The target was a beta-hydroxyacyl-ACP dehydratase from Planctomycetota.

Target sequence: MSIDAIIDPATIDTEQVVFGPEEIRRRNFQRNDMELLHRIVHFDPENSTIAGVHEVKDDAFWTSGHFPDRPLLPGVLMIETAGQLCSFYYGEASGNEDDIVGFAACENVRFKGIVEPGNELLMVGEMIALRSRLAKFSAQGYVNGERVFEGTIVGMKI

Starting minibinder sequence: STPEERGAALYELAKAKFADLLRYLMPRDSTIEGFAAQVDDIIATLQKAAKTDPDNEDLQKRVARLIARLEHYKKDFAEDYEEDVAMADAFLGR

Here is the predicted structure of the unmutated complex.
Amino acid sequence: MSIDAIIDPATIDTEQVVFGPEEIRRRNFQRNDMELLHRIVHFDPENSTIAGVHEVKDDAFWTSGHFPDRPLLPGVLMIETAGQLCSFYYGEASGNEDDIVGFAACENVRFKGIVEPGNELLMVGEMIALRSRLAKFSAQGYVNGERVFEGTIVGMKI
Amino acid sequence: STPEERGAALYELAKAKFADLLRYLMPRDSTIEGFAAQVDDIIATLQKAAKTDPDNEDLQKRVARLIARLEHYKKDFAEDYEEDVAMADAFLGR
Repeated sequence: MSIDAIIDPATIDTEQVVFGPEEIRRRNFQRNDMELLHRIVHFDPENSTIAGVHEVKDDAFWTSGHFPDRPLLPGVLMIETAGQLCSFYYGEASGNEDDIVGFAACENVRFKGIVEPGNELLMVGEMIALRSRLAKFSAQGYVNGERVFEGTIVGMKI
Repeated sequence: STPEERGAALYELAKAKFADLLRYLMPRDSTIEGFAAQVDDIIATLQKAAKTDPDNEDLQKRVARLIARLEHYKKDFAEDYEEDVAMADAFLGR
């Protein structure tokens, strides 16, 4: 049973760059091979939504091992992509520059499709809860308009 | 200043208060009452914006949507508080 889309992916211009890699680095502390989020293409703090693109490259660090002769994006890196998206949302929406947002949990994660080198993974997020030490985000990933990932990401400031 | 200018200024003030709400929640222990008070202040500011420029249909829609979202956060914060505190304590190694 599919859950409702946060945003219809067909309405998102994935070629638009609202925030590029340098802006992402100012909020997120991942570097180098761990930089999985390549651009933000939608940012709407009034509706608490965000979307970003992970360009899945054939020379990424995991391609030789996951799996030899059959590179497929690991599901855990879809989770990590969602975490980087939510971390960026928090920093930009709150104006926070100093604190690291840690990945505290993920809930109800489903992998609904295969992602391969050459694909663009569009990750869409919505902040669905605010807590004393936590924020919760619903995240949904798409390749070519088809849902490949969904789950809830729980972030906490360290 | 005009009603349009005053309404827009009040809406921007509400947005700034919302950004502060995000900062308040993540780095420190919050009480249900403290969170609710901050949310209610933002809602009051939004209501004042709407009242100041009542013929502005775009402002009225934006205010209504943001109030609805803030009311949801307020209700949700109180309902899940104990579980979320326990999760945060586990992450911090308590």

All structures and binding outcomes here were computed, not measured.

Introducing methionine in place of the binder's Lys15 greatly raised its predicted affinity. On the first helix, the lysine had formed a salt bridge with target Glu46, whereas methionine lay against both that residue and the adjacent Pro45. A flexible nonpolar chain probably suited the proline ring better, although some polar contacts elsewhere disappeared. This variant became the incumbent, the design on which further substitutions were made.

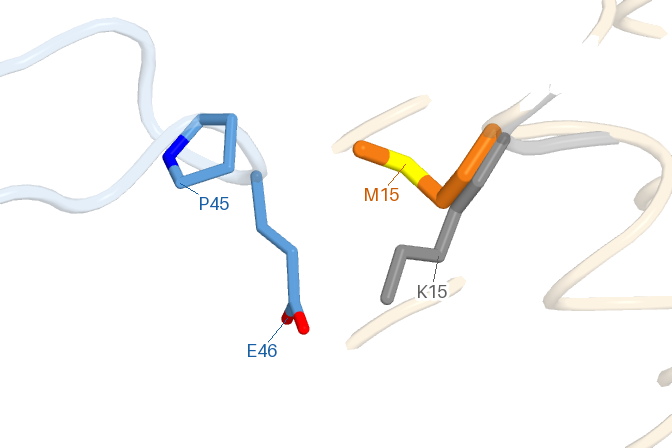
Methionine (orange) in place of binder Lys15 (gray), with target Pro45 and Glu46 in blue. Only one of the repeated predictions is pictured each time, with dashes for its possible hydrogen bonds; some don't hold up in repeat predictions, and the text doesn't count them.

Carrying alanine in place of Leu25, the binder formed a modelled interaction that roughly matched the incumbent's. Alanine gave up leucine's contact with target Arg131, but still touched target Leu130 and kept the backbone hydrogen bond to target Arg133. Binder Leu21 also reached that leucine, perhaps compensating. The substitution was not kept at this step.

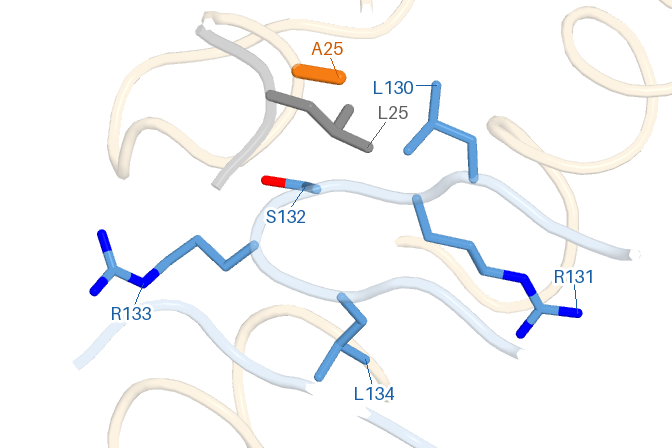
Alanine in place of binder Leu25, beside target Leu130, Arg131 and Arg133.

With asparagine in place of Phe18, leucine in place of Phe35 and serine in place of Arg69, predicted binding seemed far weaker than the incumbent's. No reliable pose emerged. Binder Arg69 had paired with target Glu126 and hydrogen-bonded to the target backbone at Asn47 and Met127, a span too long for serine. The phenylalanines, both near target Leu130, may also have supported the binder's fold.

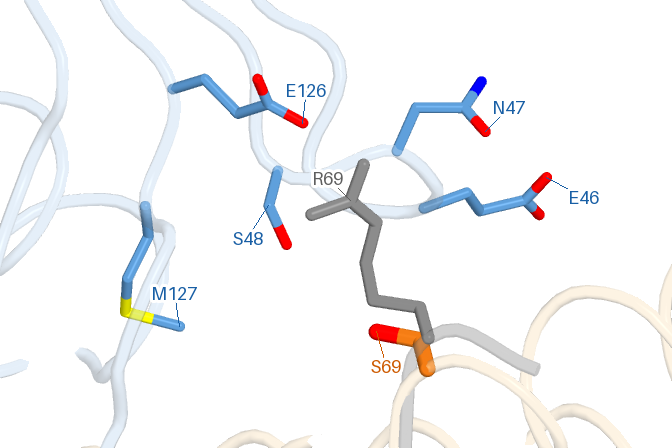
Serine in place of binder Arg69, with target Asn47, Glu126 and Met127.

The variant with proline in place of Arg62, arginine in place of Asp80 and methionine in place of Asp84 was predicted to be a much worse binder than the incumbent, and its placement was uncertain. These third-helix residues had all made salt bridges, Arg62 to target Glu46 and the aspartates to target Arg131. Lost pairing, charge repulsion or a proline-distorted helix could each have contributed.

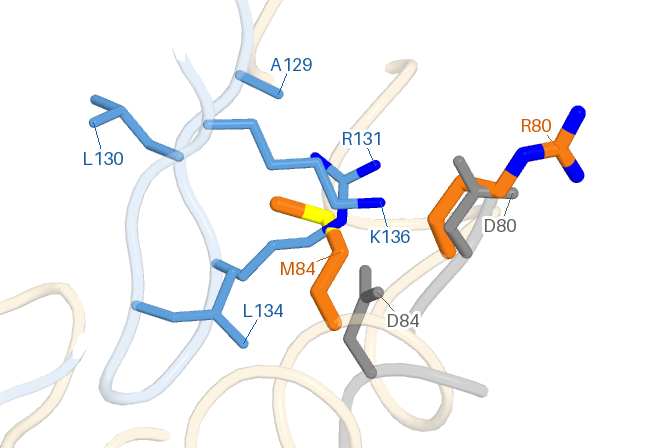
Methionine in place of binder Asp84 and arginine in place of Asp80, overlaid on the earlier pose near target Arg131 and Leu134.

With serine in place of both Ala19 and Leu22, and glutamine in place of Arg94, the computed interface was likely far worse than the incumbent's. Binder Leu22 had nestled among target Ala93, Ser94, Met127 and Leu130, a largely nonpolar patch that serine would fill poorly. The other replaced residues had been peripheral, making Leu22 the natural suspect, but there was no trustworthy pose to check.

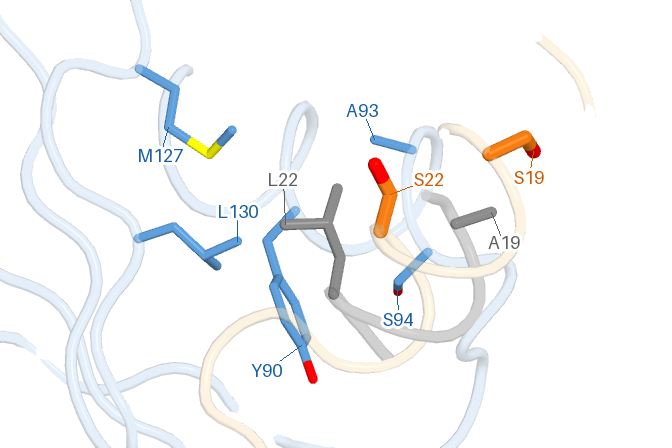
Serine in place of binder Leu22 and Ala19, with target Ala93, Ser94, Met127 and Leu130.

The variant with serine in place of Asp84 showed essentially unchanged predicted binding. Serine stayed against target Arg131 without the salt bridge and added a hydrogen bond to the backbone of target Ser132. The charge seemed dispensable, perhaps because binder Asp76 and Asp80 already paired with that arginine. The incumbent stayed.

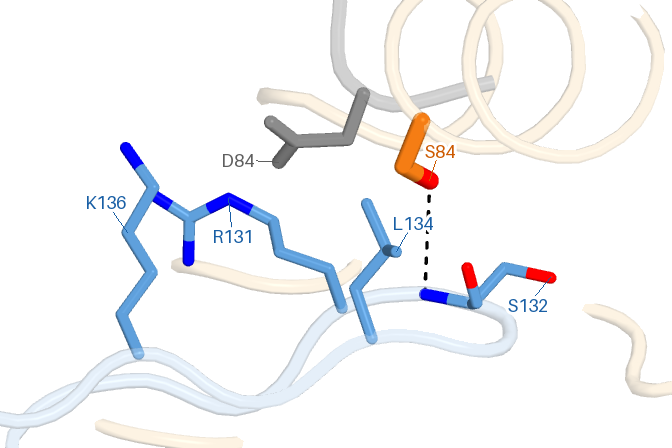
Serine in place of binder Asp84, beside target Arg131 and Ser132.

Introducing arginine in place of Leu22, alanine in place of Leu25 and serine in place of Asp84 sharply lowered the binder's expected affinity and left its position unresolved. The latter two substitutions had each been tolerated alone, which pointed to the arginine, though a combined effect remained possible. It would have brought a charge to where leucine had covered target Met127 and Leu130.

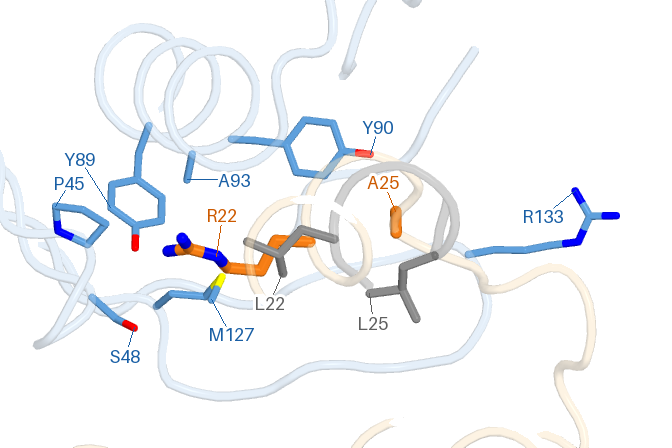
Arginine in place of binder Leu22 and alanine in place of Leu25, overlaid on the earlier pose near target Tyr90, Ala93 and Met127.

Carrying phenylalanine in place of Tyr11, alanine in place of Leu25 and asparagine in place of Asp80, the binder formed a stronger predicted interaction than the incumbent. Phenylalanine still leaned on target Glu46, without tyrosine's hydrogen bond, and asparagine rested on target Arg131, without aspartate's salt bridge. Alanine touched only target Leu130. Elsewhere, binder Leu21, Tyr81 and Asp84 gained packing against target Leu130, Ser132 and Leu134, respectively. A closer fit may have outweighed the lost polar bonds, but no single substitution could be credited. All three were carried forward.

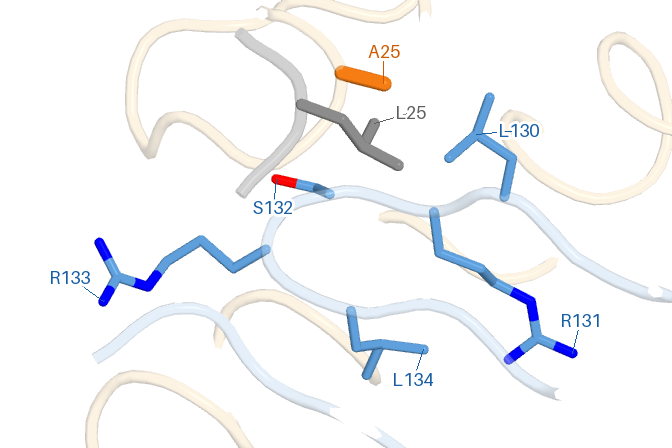
Alanine in place of binder Leu25, with the target stretch from Leu130 to Leu134.

With aspartate in place of Arg62, modelled binding strength seemed lower than the new incumbent's. The arginine had lain along target Glu46 and formed a salt bridge with it, whereas aspartate set one negative charge beside another. Since this was the only substitution, exchanging attraction for repulsion was the likely cause.

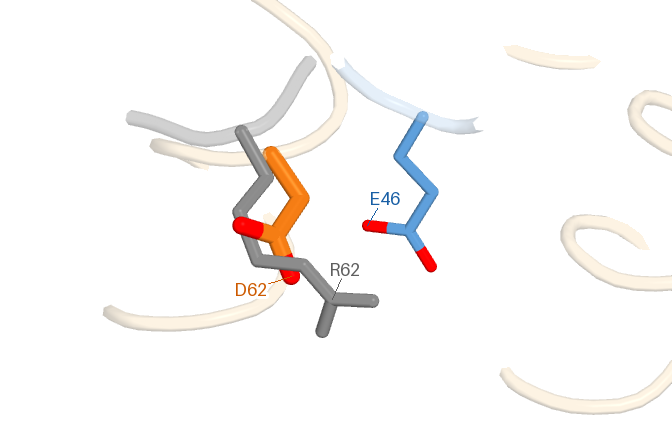
Aspartate in place of binder Arg62, near target Glu46.

The variant with histidine in place of Met15, proline in place of Tyr73 and phenylalanine in place of Tyr81 was computed to be a far worse binder, with no dependable pose. Binder Tyr73 had stretched along the target strand from Met127 to Leu130, hydrogen-bonding to its backbone and to target Ser48. Proline could offer little of that and might have bent the helix. The binder's contacts through Met15 and Tyr81 were also at stake.

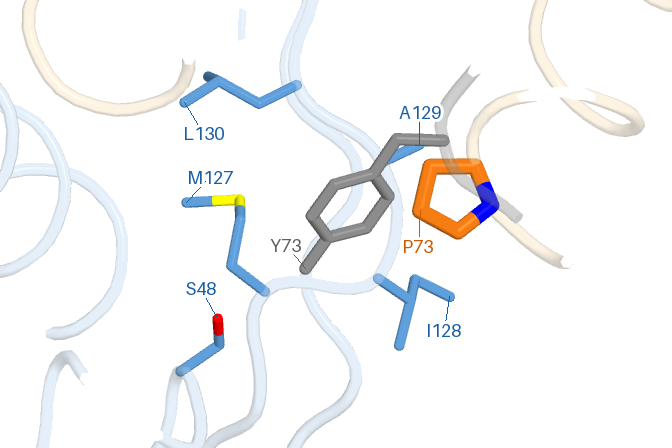
Proline in place of binder Tyr73, with target Ser48 and Met127 through Leu130.

With leucine in place of Arg65, tyrosine in place of Arg69 and glutamine in place of Phe77, the predicted interface was likely much poorer than the incumbent's. The binder could not be placed with confidence, so only the old contacts offered clues. Tyrosine could not reproduce Arg69's salt bridge to target Glu126, and glutamine lacked the ring that had covered target Arg131 and Ser132.

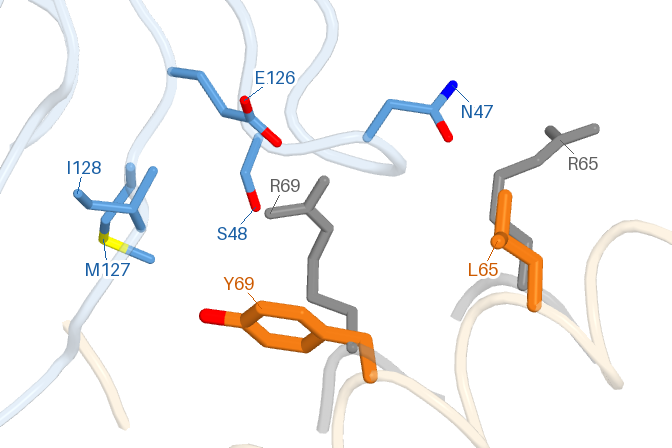
Tyrosine in place of binder Arg69 and leucine in place of Arg65, overlaid on the earlier pose near target Asn47, Ser48 and Glu126.

The variant with histidine in place of Phe11, tyrosine in place of Met26 and glutamate in place of Arg62 showed greatly reduced binding in the prediction. Histidine hydrogen-bonded to target Glu46, and tyrosine reached beyond methionine's contacts to target Val101 and Ala135, also bonding to the target backbone at Gly155 and Met156. Glutamate, however, faced target Glu46 with a like charge. That repulsion probably contributed, and the benefit or cost of the added contacts could not be separated from it.

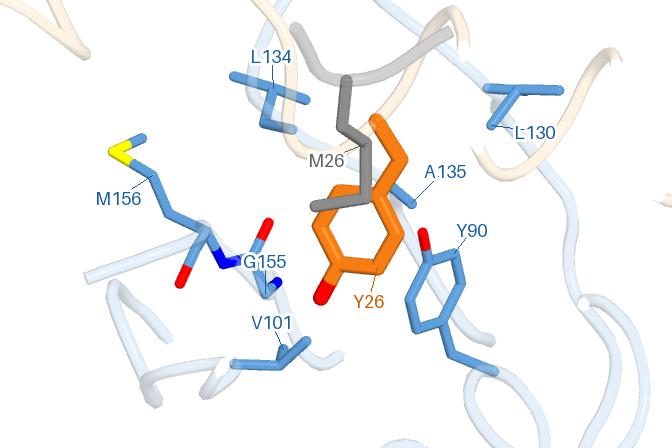
Tyrosine in place of binder Met26, among target Tyr90, Val101, Ala135, Gly155 and Met156.

Introducing glutamate in place of Arg28, serine in place of Asp84 and glutamine in place of Leu92 raised the binder's predicted affinity. In the loop after the first helix, glutamate kept the contact with target Arg133 while removing a positive charge from beside it. Where leucine had only grazed the target, glutamine hydrogen-bonded to that same arginine and to the backbone of target Lys157. Serine again gave up the salt bridge to target Arg131. As it had been neutral alone, the gain plausibly arose from the other two. This variant became the incumbent.

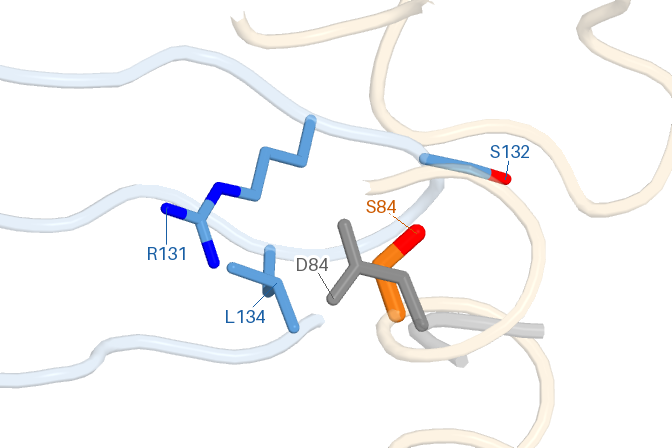
Serine in place of binder Asp84, with target Arg131, Ser132 and Leu134.

Carrying histidine in place of Arg62, lysine in place of Arg69 and glutamine in place of Val85, the binder formed a weaker modelled interaction than the incumbent. Histidine traded the salt bridge to target Glu46 for a hydrogen bond. Lysine still paired with target Glu126 but lost the backbone bonds to target Asn47 and Met127, suggesting that arginine's branched head supplied more than charge. Glutamine's new bonds to target Ser132 and Arg133 apparently did not compensate.

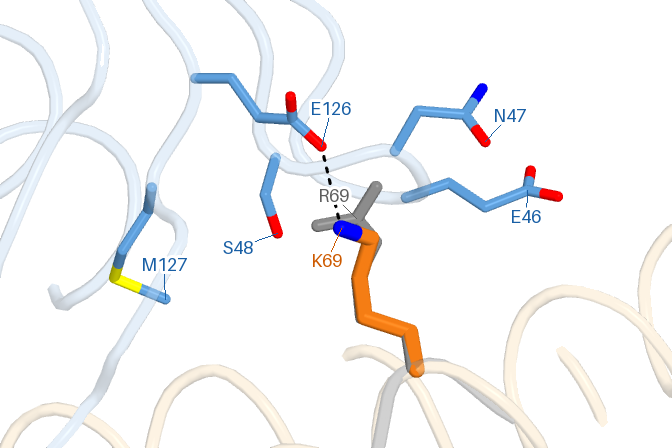
Lysine in place of binder Arg69, with target Asn47, Glu126 and Met127.

With valine in place of Arg62, lysine in place of Leu66 and alanine in place of Tyr81, computed binding strength seemed far below the incumbent's, and no convincing pose was found. Valine could not form a salt bridge with target Glu46, and alanine lacked the ring that had met target Ser132. Binder Leu66 had scarcely reached the target, so any cost there may have involved the binder's own packing.

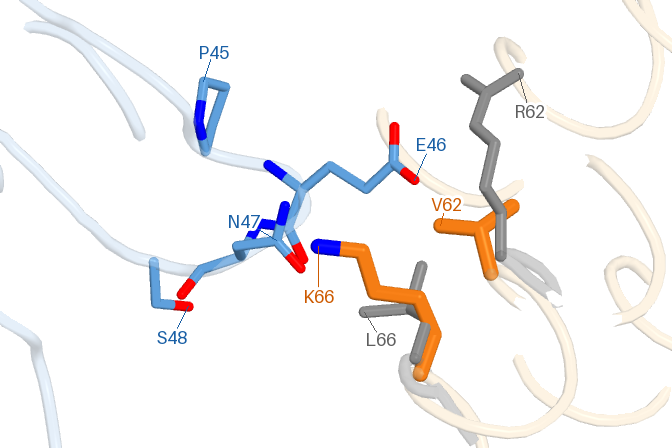
Lysine in place of binder Leu66 and valine in place of Arg62, overlaid on the earlier pose near target Glu46 and Asn47.

The variant with glutamate in place of both Phe11 and Arg62, and phenylalanine in place of Ser84, was expected to be a much worse binder. Its geometry was uncertain, but in the incumbent's pose both new acids would have flanked target Glu46 and presumably repelled it. Phenylalanine might also have crowded target Arg131 and Leu134, where serine had fitted.

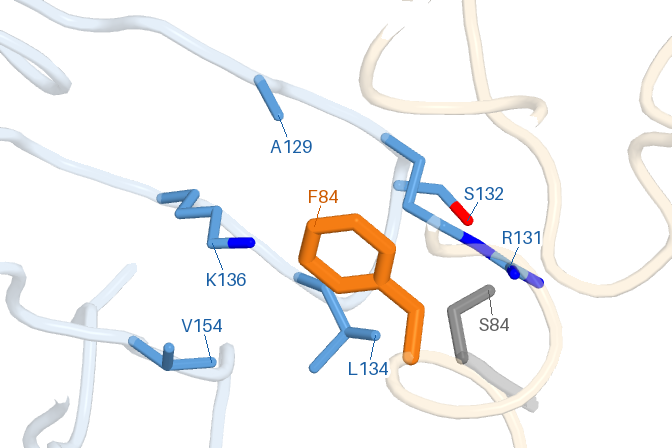
Phenylalanine in place of binder Ser84, near target Arg131, Leu134 and Lys136.

With histidine in place of Met15, tyrosine in place of Ala19 and glutamine in place of Ser30, the modelled interface was likely far worse than the incumbent's. Histidine touched target Glu46 but missed Pro45 beside it, the contact methionine had added in the first step. Glutamine lost serine's hydrogen bond to target Ser132. Tyrosine spread across target Ala93, Ser94 and Gly95, and its bulk may have displaced the first helix.

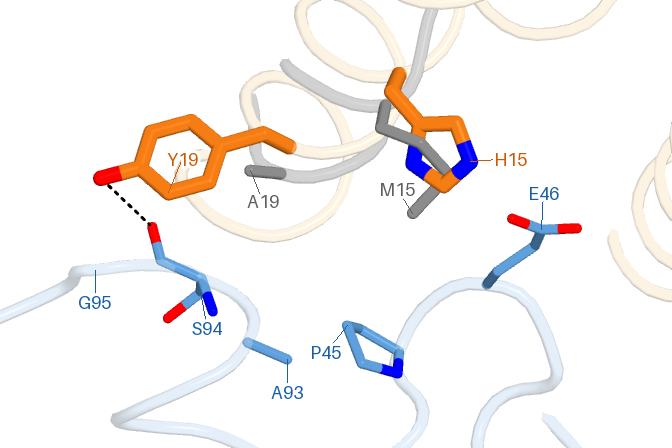
Tyrosine in place of binder Ala19 and histidine in place of Met15, with target Pro45, Glu46 and Ala93 through Gly95.

The variant with glutamine in place of both Ala19 and Tyr81, and isoleucine in place of Asn80, showed sharply reduced predicted binding. Binder positions 19 and 80 still met target Ser94 and Arg131, respectively, but position 81 let go of target Ser132. Binder Leu21 and Met87 also lost their hold on target Leu130 and Met156, while binder Glu28 gained a salt bridge to target Arg133. These modest shifts did not fully explain so large a drop.

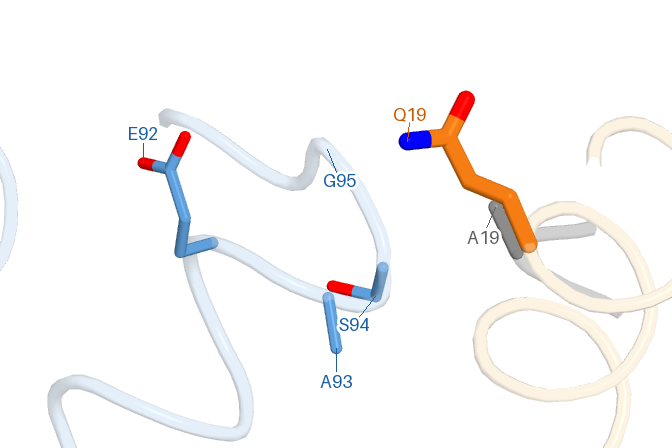
Glutamine in place of binder Ala19, beside target Ala93, Ser94 and Gly95.

The best design overall was the incumbent from the thirteenth step, which ranked far above the start and had a confidently predicted interface. It differed from the start by carrying Phe11, Met15, Ala25, Glu28, Asn80, Ser84 and Gln92.

Final sequence: STPEERGAALFELAMAKFADLLRYAMPEDSTIEGFAAQVDDIIATLQKAAKTDPDNEDLQKRVARLIARLEHYKKDFAENYEESVAMADAFQGR

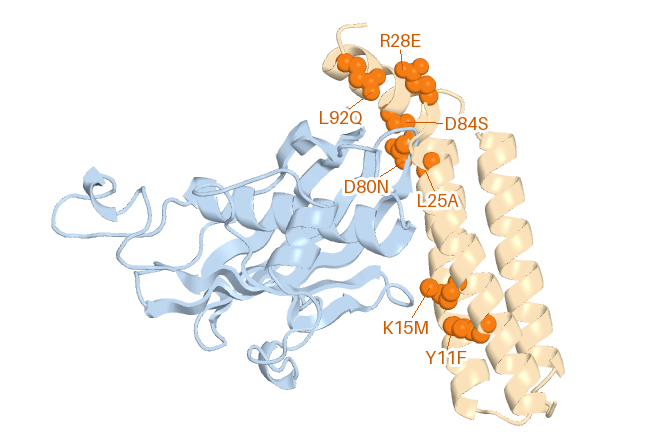
The final complex, with the target in pale blue, the binder in pale orange and the side chains that differ from the start as orange spheres.

Taken together, the predictions favored a largely nonpolar face on the binder's first helix, with Met15 against target Pro45 and Leu22 on the patch around target Met127 and Leu130. On the third helix they favored Arg62 opposite target Glu46, Arg69 engaging both target Glu126 and the nearby backbone, and aromatic rings at 73, 77 and 81 along the target from Met127 to Ser132. Alanine sufficed at binder position 25, and neutral polar residues served at 80 and 84 while Asp76 still paired with target Arg131. Beside target Arg133, binder Glu28 and Gln92 were preferred as part of one set.

The clearest thing to avoid was an acid facing target Glu46. Polar residues at binder position 22, larger residues at 19, bulky ones at 84 and prolines in the third helix also fared badly in the predictions, although each was tried only alongside other substitutions.